The target is a YraN family protein from Litorivivens sp., possibly a single domain of it.

Target sequence: MARKVRIISRNFRSRFGEIDLIGYHRQELVFFEVRFRRHQHYGGAAMSVDRRKQQRLLKTAQFYLTANPDAQTKPCRFDVLAITLDNSQLEYTWYKAAFTATDIYPDAF

Starting nanobody, numbered sequentially along the chain: EVQLVESGGGLVQAGESLRLSCAASGSISKIDYMGWYRQPPGKQREGVAAIILPALKFYAESVKGRFAISKANAKNTVYLQMNSLRPEDTAVYYCKVRQKSDSYWGQGTQVTVSS

Computed backbone of the complex, before any changes:
Amino acid sequence: MARKVRIISRNFRSRFGEIDLIGYHRQELVFFEVRFRRHQHYGGAAMSVDRRKQQRLLKTAQFYLTANPDAQTKPCRFDVLAITLDNSQLEYTWYKAAFTATDIYPDAF
Amino acid sequence: EVQLVESGGGLVQAGESLRLSCAASGSISKIDYMGWYRQPPGKQREGVAAIILPALKFYAESVKGRFAISKANAKNTVYLQMNSLRPEDTAVYYCKVRQKSDSYWGQGTQVTVSS
């Protein structure tokens, strides 16, 4: 899918968790959570990332940045890419900034 | 107790730049968050930019591409470089740090951008 995203890492793992995709979009370093849903009824409401998962994603992203100093100059963002099978068709929905620092650190912002 | 001292505010013209500094001192152990907030006249305080240490940087949409947050590793000091300033950036700017689940706030520094 040519969405102006340059993917630089896939399935990056740390002792805290895994990030499905890492890439650049418009000068931002983006950490993607990819979600697969089969039923439209459940897909939309289930796209949120719970706080525990958010914390694991945050820690894993920090591990990536520590191991890749060149990436530390860019603003960071956490997105969800939802892939839904609806009527035998694949649908792609990109939720940009699906959670923020406030969602991860309630007293941060 | 952690003490925060902000500096670098002032009166500038639209299009100009300012650099804010916030120095943390006192009982420093392991800061895990440093951030900048602002309160425009008559409005609620809002987040501007933050570092979740060691390296994650976040920005409010209204300042992306114009503002840059950074940290001086040896000084427990966070900076906000504010470029291409606009009248709507006029606010009292506050720094906030967090360690050991406690948050500490500075007293604020005024930034005024005239058109």

All structures and binding outcomes described here are computed predictions, and none has been measured.

## Variant 1: L56P

The change L56P is predicted to destabilize the complex with the target. In the starting design, Leu56 of the binder's CDR2 loop lies against the target's Leu58, Gln62, Leu65, Cys76 and Phe78, and its backbone forms a hydrogen bond with Gln62. With proline there, no reliable binding pose emerges. Proline reaches less far than leucine, restricts the backbone and lacks an amide hydrogen, so it probably fits this largely hydrophobic pocket poorly. The starting design remains the running best.

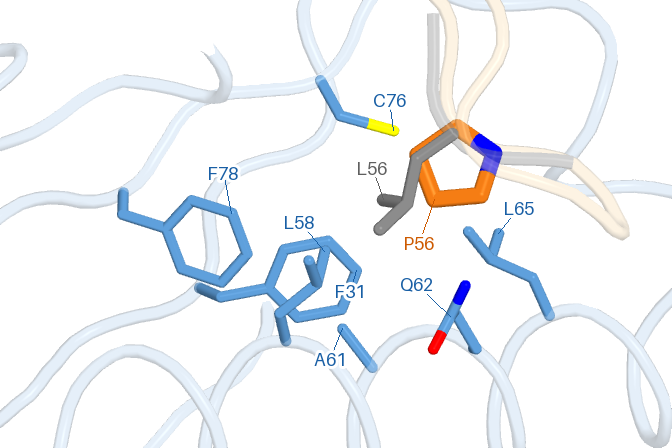
L56P near the target's Leu58, Gln62, Leu65, Cys76 and Phe78, with the old side chain gray, the new one orange and target residues blue. These views use one predicted model apiece and draw its polar contacts as dashes; the description keeps to bonds found in a majority of the models.

## Variant 2: L56E, K57Q and F58Y

Owing to L56E, K57Q and F58Y together, the modelled complex weakens. Beside Leu56 in CDR2, Lys57 forms a backbone-to-backbone hydrogen bond with the target's strand residue Cys76, while Phe58 rests on the target's Cys76, Phe78 and Ala101. The variant cannot be placed on the target with confidence. Burying a glutamate among nonpolar side chains is a plausible cost, although the effects of the three changes cannot be separated. None is kept.

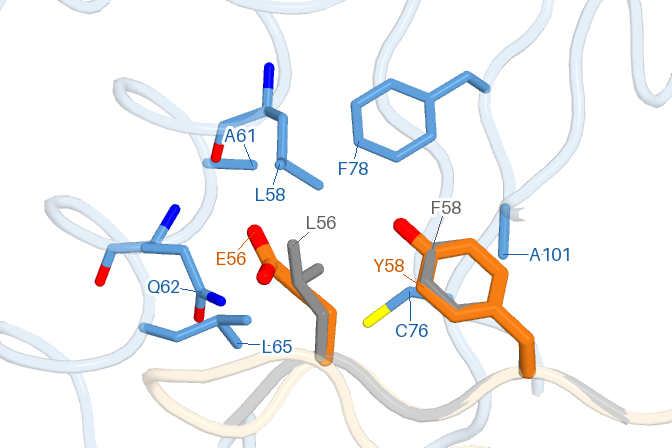
L56E and F58Y laid onto the earlier design's pose, near the target's Leu58, Leu65, Cys76, Phe78 and Ala101.

## Variant 3: A55Y

Grafting A55Y onto the running best greatly improves its predicted grip on the target. Ala55, in CDR2, touches the target's Leu65 and Gln72 and hydrogen-bonds through its backbone to Gln62. Tyrosine preserves these interactions and extends to the target's Thr66. Elsewhere, the binder's Asp32 comes into contact with the target's Tyr105.

The likely explanation is that the broad ring covers helical surface that a methyl group leaves exposed, while its hydroxyl suits the partly polar surroundings. This variant becomes the running best.

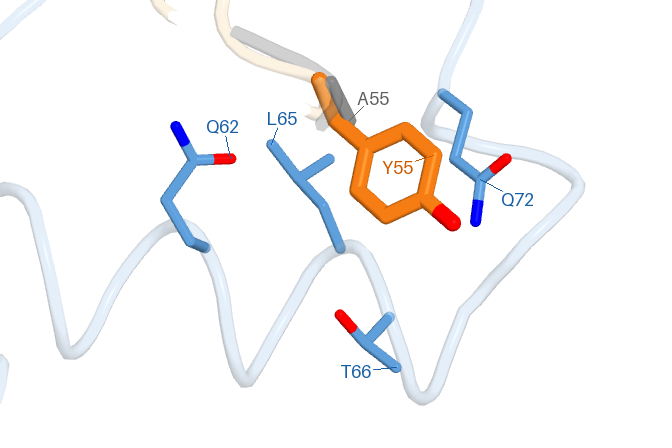
A55Y beside the target's Gln62, Leu65, Thr66 and Gln72.

## Variant 4: L53F

Following L53F, the complex is predicted to be less stable. The binder's Leu53, also in CDR2, engages the target's Gln62 through a backbone hydrogen bond, and phenylalanine does the same without adding any packing. The binder's Lys96 even gains a salt bridge to the target's Asp107. These contacts do not account for the decline. Leu53 is retained.

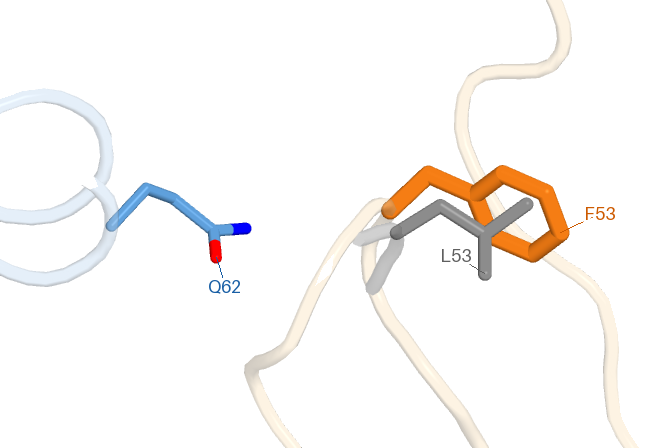
L53F beside the target's Gln62.

## Variant 5: Y33H, I52L and L56I

If the binder takes on Y33H, I52L and L56I, its engagement with the target is expected to be impaired. In CDR1, His33 keeps the tyrosine's contact with the target's Ala108 and adds Tyr105. In CDR2, Leu52 reproduces the isoleucine's packing against the target's Leu58, Ala101 and Tyr105, along with its backbone hydrogen bond to Gln62. Ile56 stays in the pocket but no longer reaches the target's Leu65.

Nearby, the binder's Phe58 exchanges the target's Cys76 for Phe109, Asp32 leaves the target's Tyr105, and framework residue Tyr37 gains a hydrogen bond to the target's Ala108 backbone. With gains and losses so mixed, no single change can be blamed. The running best still carries A55Y alone.

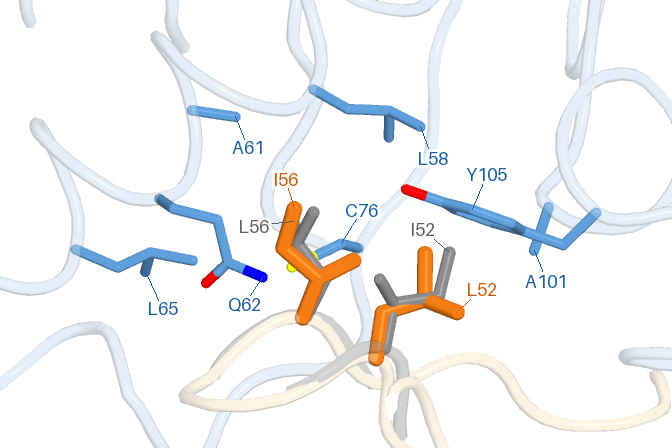
L56I and I52L among the target's Leu58, Gln62, Leu65, Cys76, Ala101 and Tyr105.

## Variant 6: Y55I

The change Y55I strongly destabilizes the predicted complex. The binder gives up the ring that lies across the target's Leu65, Thr66 and Gln72, and no dependable pose is found. Hydrophobicity alone therefore seems insufficient here. Since even alanine supports a pose, isoleucine's branching next to the backbone may also crowd the loop where it bonds to the target's Gln62. Tyr55 stays.

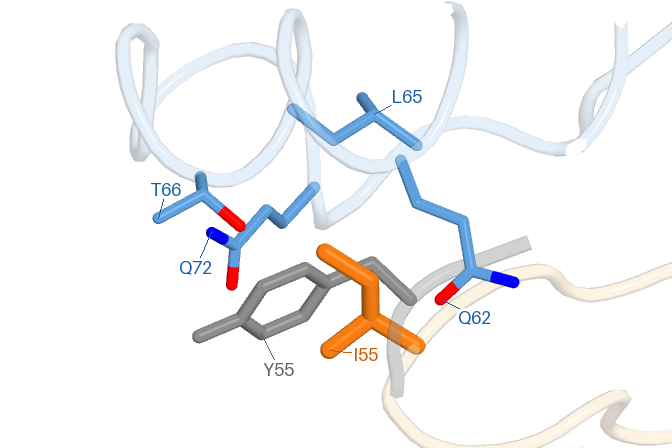
Y55I beside the target's Gln62, Leu65, Thr66 and Gln72.

## Variant 7: S103I

Owing to S103I, the computed complex weakens. Ser103, in the binder's CDR3, forms a hydrogen bond with the target's loop residue Asp107. Isoleucine merely rests against that aspartate, and the binder's Lys57 also loses a hydrogen bond to the target's Gln72 backbone. A bulkier, branched, nonpolar side chain probably suits this charged neighbor less well than a small hydroxyl group does. The change is dropped.

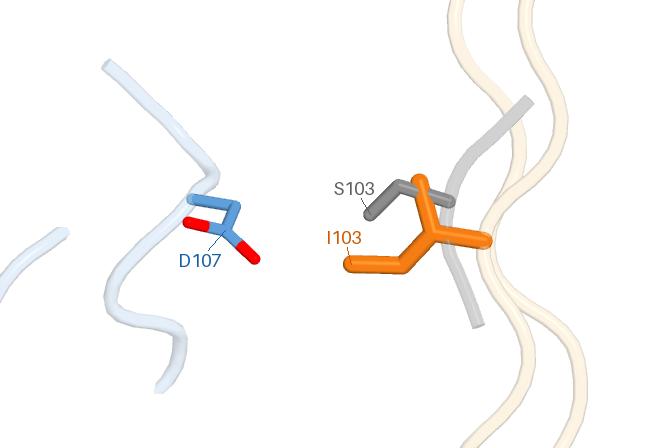
S103I beside the target's Asp107.

## Variant 8: L56P with Tyr55 present

Grafting L56P onto the running best, which now contains Tyr55, greatly loosens its predicted grip. Leucine's packing against the target's Leu58, Gln62, Leu65, Cys76 and Phe78 again gives way to an uncertain pose. The neighboring tyrosine apparently cannot compensate for a proline in this pocket, and the running best keeps Leu56.

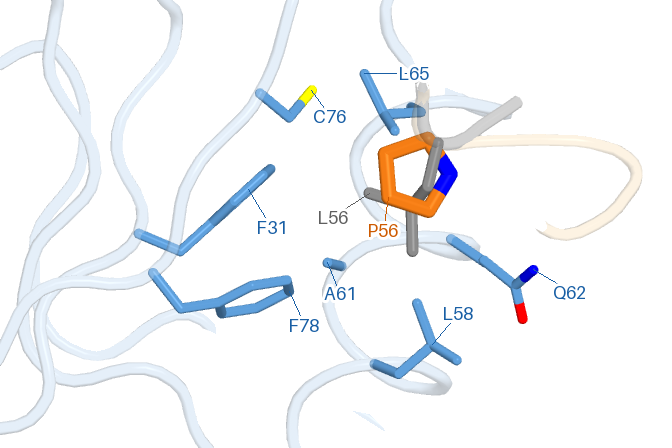
L56P near the target's Leu58, Gln62, Leu65, Cys76 and Phe78.

## Variant 9: Y33W, L53Y and R98Y

Following Y33W, L53Y and R98Y, the modelled complex is less stable. Trp33 extends the binder's contact from the target's Ala108 to Tyr105 and Asp107. Tyr53 keeps only the backbone hydrogen bond to the target's Gln62, and Tyr98, in CDR3, lies against the target's Tyr105 as arginine did. The binder's Lys96 no longer packs against the target's Asp107.

The added rings may crowd this loop, and removing arginine takes a positive charge away from an acidic region. Neither explanation is tested on its own, and all three changes are discarded.

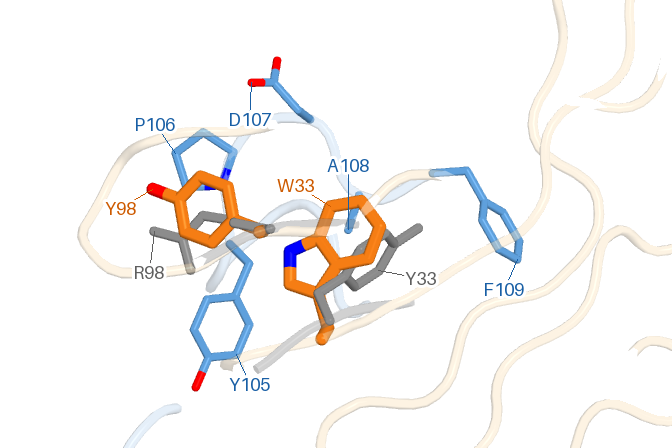
Y33W and R98Y beside the target's Tyr105, Pro106, Asp107, Ala108 and Phe109.

## Variant 10: Y33L

If the binder takes on Y33L, its engagement is predicted to be impaired. Tyr33 rests on the target's Ala108, whereas leucine touches Tyr105 instead. The binder's Lys96 gains a salt bridge to the target's Asp107, but Lys57 loses its hydrogen bond to the target's Gln72 backbone. Tyrosine's length and hydroxyl may be better suited to the exposed backbone at the end of the target chain, to which it hydrogen-bonds in the starting design. Tyr33 is retained.

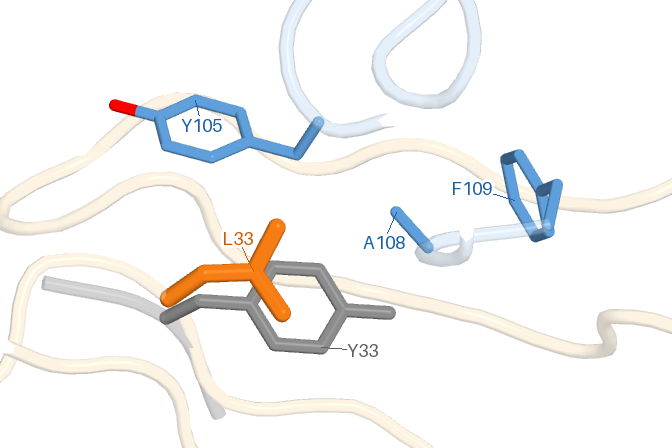
Y33L near the target's Tyr105, Ala108 and Phe109.

## Variant 11: Y55R

The change Y55R is predicted to destabilize the complex. Arginine still touches the target's Leu65 and forms hydrogen bonds with Thr73 and the backbones of Leu65, Asn68 and Ala71. However, it gives up tyrosine's contacts with Thr66 and Gln72 and the backbone bond to Gln62.

The pose also shifts. The binder's Ile52 and Phe58 gain contacts with the target's Gln62 and Leu58, respectively, while its Asp32, Tyr33 and Ala50 lose theirs with the target's Tyr105, Ala108 and Phe109. The new hydrogen bonds seem to come at the expense of packing elsewhere. Tyr55 remains in the running best.

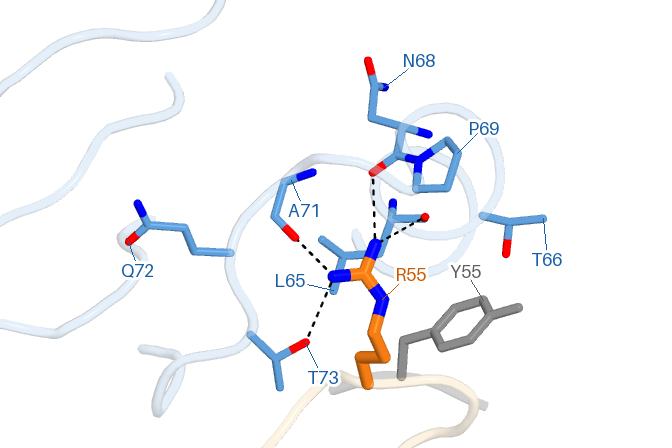
Y55R among the target's Leu65, Thr66, Asn68, Ala71, Gln72 and Thr73.

## Variant 12: I52L, P54E and L56V

Owing to I52L, P54E and L56V together, the predicted complex strengthens greatly. Leu52 keeps the packing against the target's Leu58, Ala101 and Tyr105. Backbone hydrogen bonds to the target's Gln62 disappear at binder positions 52 and 53, but one appears at Glu54, which also packs against Gln62 as proline did. Val56 trades the target's Leu65 for Ala61 and retains Leu58, Gln62, Cys76 and Phe78.

The binder's Leu53 now lies against the target's Leu58 and Lys59, and Tyr33 hydrogen-bonds to the target's Phe109 backbone, although the binder's Ala50 loses contact with Phe109. Replacing proline frees a backbone amide and, together with the smaller valine, may let CDR2 settle more closely on the helix. The credit belongs to the combination, particularly as I52L also appears in the weaker variant 5. All three changes join A55Y in the running best.

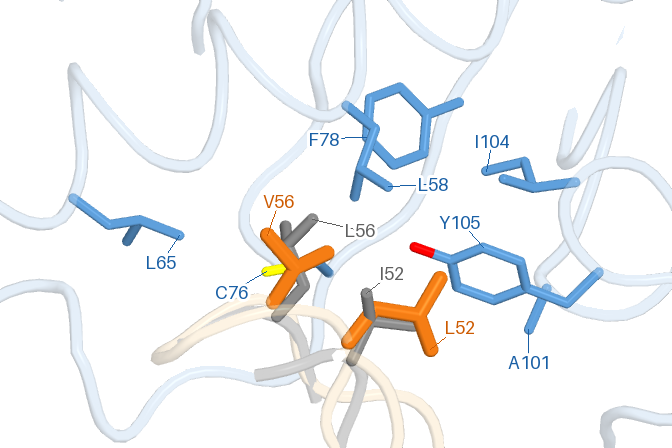
L56V and I52L among the target's Leu58, Leu65, Cys76, Phe78, Ala101 and Tyr105.

## Variant 13: V56F

Grafting V56F onto the running best sharply loosens its computed grip. Valine fits among the target's Leu58, Ala61, Gln62, Cys76 and Phe78, whereas the phenylalanine variant yields no trustworthy pose. Because leucine and valine are both accommodated, the likely problem is the size and rigidity of the ring in a confined space between helix and strand. Val56 stays.

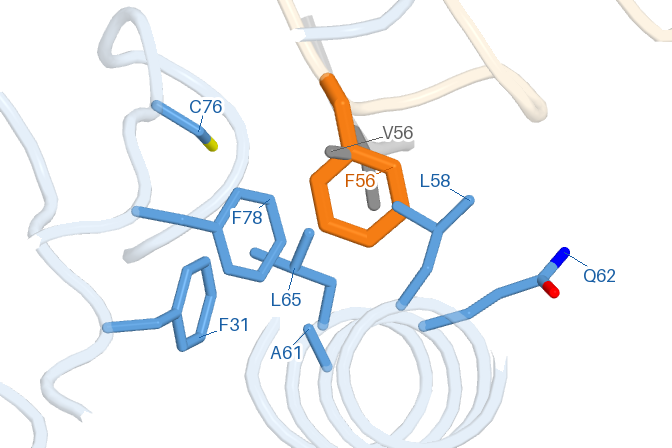
V56F near the target's Leu58, Ala61, Gln62, Cys76 and Phe78.

## Variant 14: L52W

Following L52W, the complex is predicted to be far less stable. The binder's Leu52 spans the target's Leu58, Ala101 and Tyr105, but tryptophan keeps only Leu58. Although the binder's Phe58 also gains that leucine as a partner, Leu53 loses it, Asp32 leaves the target's Tyr105, and Tyr33 loses its bond to the target's Phe109 backbone. The indole appears too large for the site and probably displaces its neighbors. Leu52 is retained.

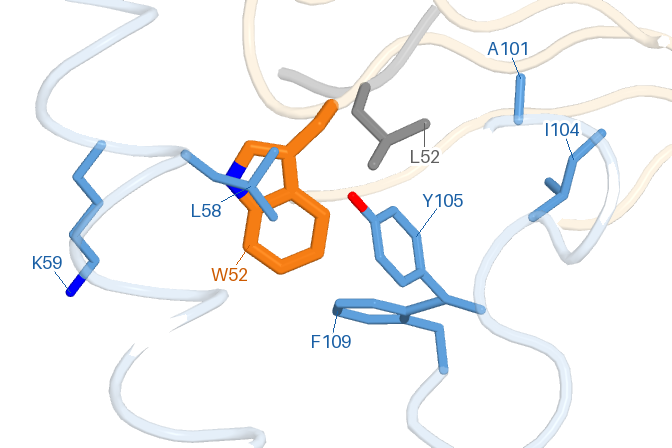
L52W near the target's Leu58, Lys59, Ala101, Ile104, Tyr105 and Phe109.

## Variant 15: S103T

If the binder takes on S103T, its engagement is expected to be impaired. Threonine preserves serine's hydrogen bond to the target's Asp107. The binder's Tyr37 gains a bond to the backbone of that aspartate, and its Ala50 and Leu52 pick up contacts with the target's Phe109 and Ile104, while Tyr33 loses its bond to the Phe109 backbone.

The contacts give no clear reason for the decline. Threonine and isoleucine both branch next to the backbone, so shape may matter here in addition to the hydroxyl. Ser103 stays.

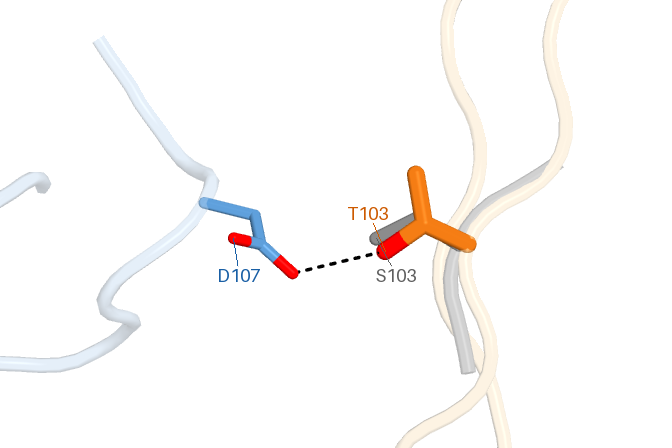
S103T beside the target's Asp107.

## Variant 16: L52V, V56E and K57D

The combination of L52V, V56E and K57D strongly destabilizes the modelled complex, leaving no credible pose. It shortens the binder side chain that spans the target's Leu58, Ala101 and Tyr105, puts a charge in the pocket by Phe78, and reverses the charge of Lys57, which hydrogen-bonds to the backbones of the target's Gln72 and Cys76. Glu56 is shared with variant 2, which also lacks a reliable pose, making it a reasonable suspect, though it is never tested alone. The running best is unchanged.

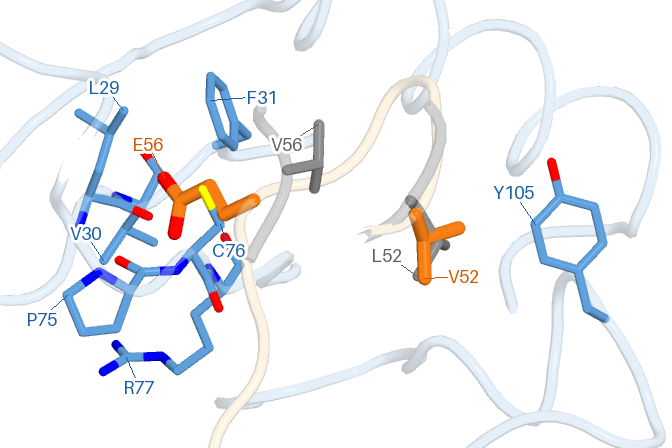
V56E and L52V laid onto the earlier design's pose, near the target's Phe31, Pro75, Cys76, Arg77 and Tyr105.

## The resulting design

The best design overall is variant 12, carrying I52L, P54E, A55Y and L56V. It is predicted to bind far better than the starting nanobody, and its interface is modelled with confidence.

Final sequence: EVQLVESGGGLVQAGESLRLSCAASGSISKIDYMGWYRQPPGKQREGVAAILLEYVKFYAESVKGRFAISKANAKNTVYLQMNSLRPEDTAVYYCKVRQKSDSYWGQGTQVTVSS

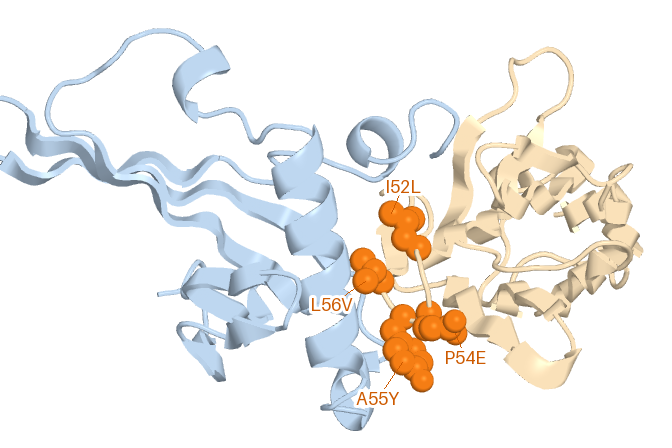
The whole final complex, with the target pale blue, the binder pale orange and the side chains that differ from the start as orange spheres.

## What the predictions favor

The predictions favor an interface carried mainly by CDR2, lying between the target's helix at Leu58 to Thr66 and its strand at Cys76 and Phe78. Binder position 56 calls for a compact aliphatic residue, valine in the best combination, and position 52 for leucine or isoleucine. Position 55 prefers tyrosine, spread across the target's Leu65, Thr66 and Gln72. Leucine at 53 and glutamate at 54 complete the fit to the helix, although glutamate is supported only as part of a combination. The binder's Lys57 bonds to the target's strand backbone, with Phe58 packed alongside.

At the target's terminal loop, Tyr105 to Phe109, the favored binder residues are tyrosines at 33 and 37 for packing and backbone hydrogen bonds, and Lys96, Arg98 and a small Ser103 around the target's Asp107.

The predictions argue against proline, phenylalanine and probably glutamate at binder position 56, tryptophan at 52, aromatic rings at 53, isoleucine or arginine at 55, leucine at 33, and isoleucine or threonine at 103. Extra bulk or new hydrogen bonds tend not to help when they disturb the packing around them.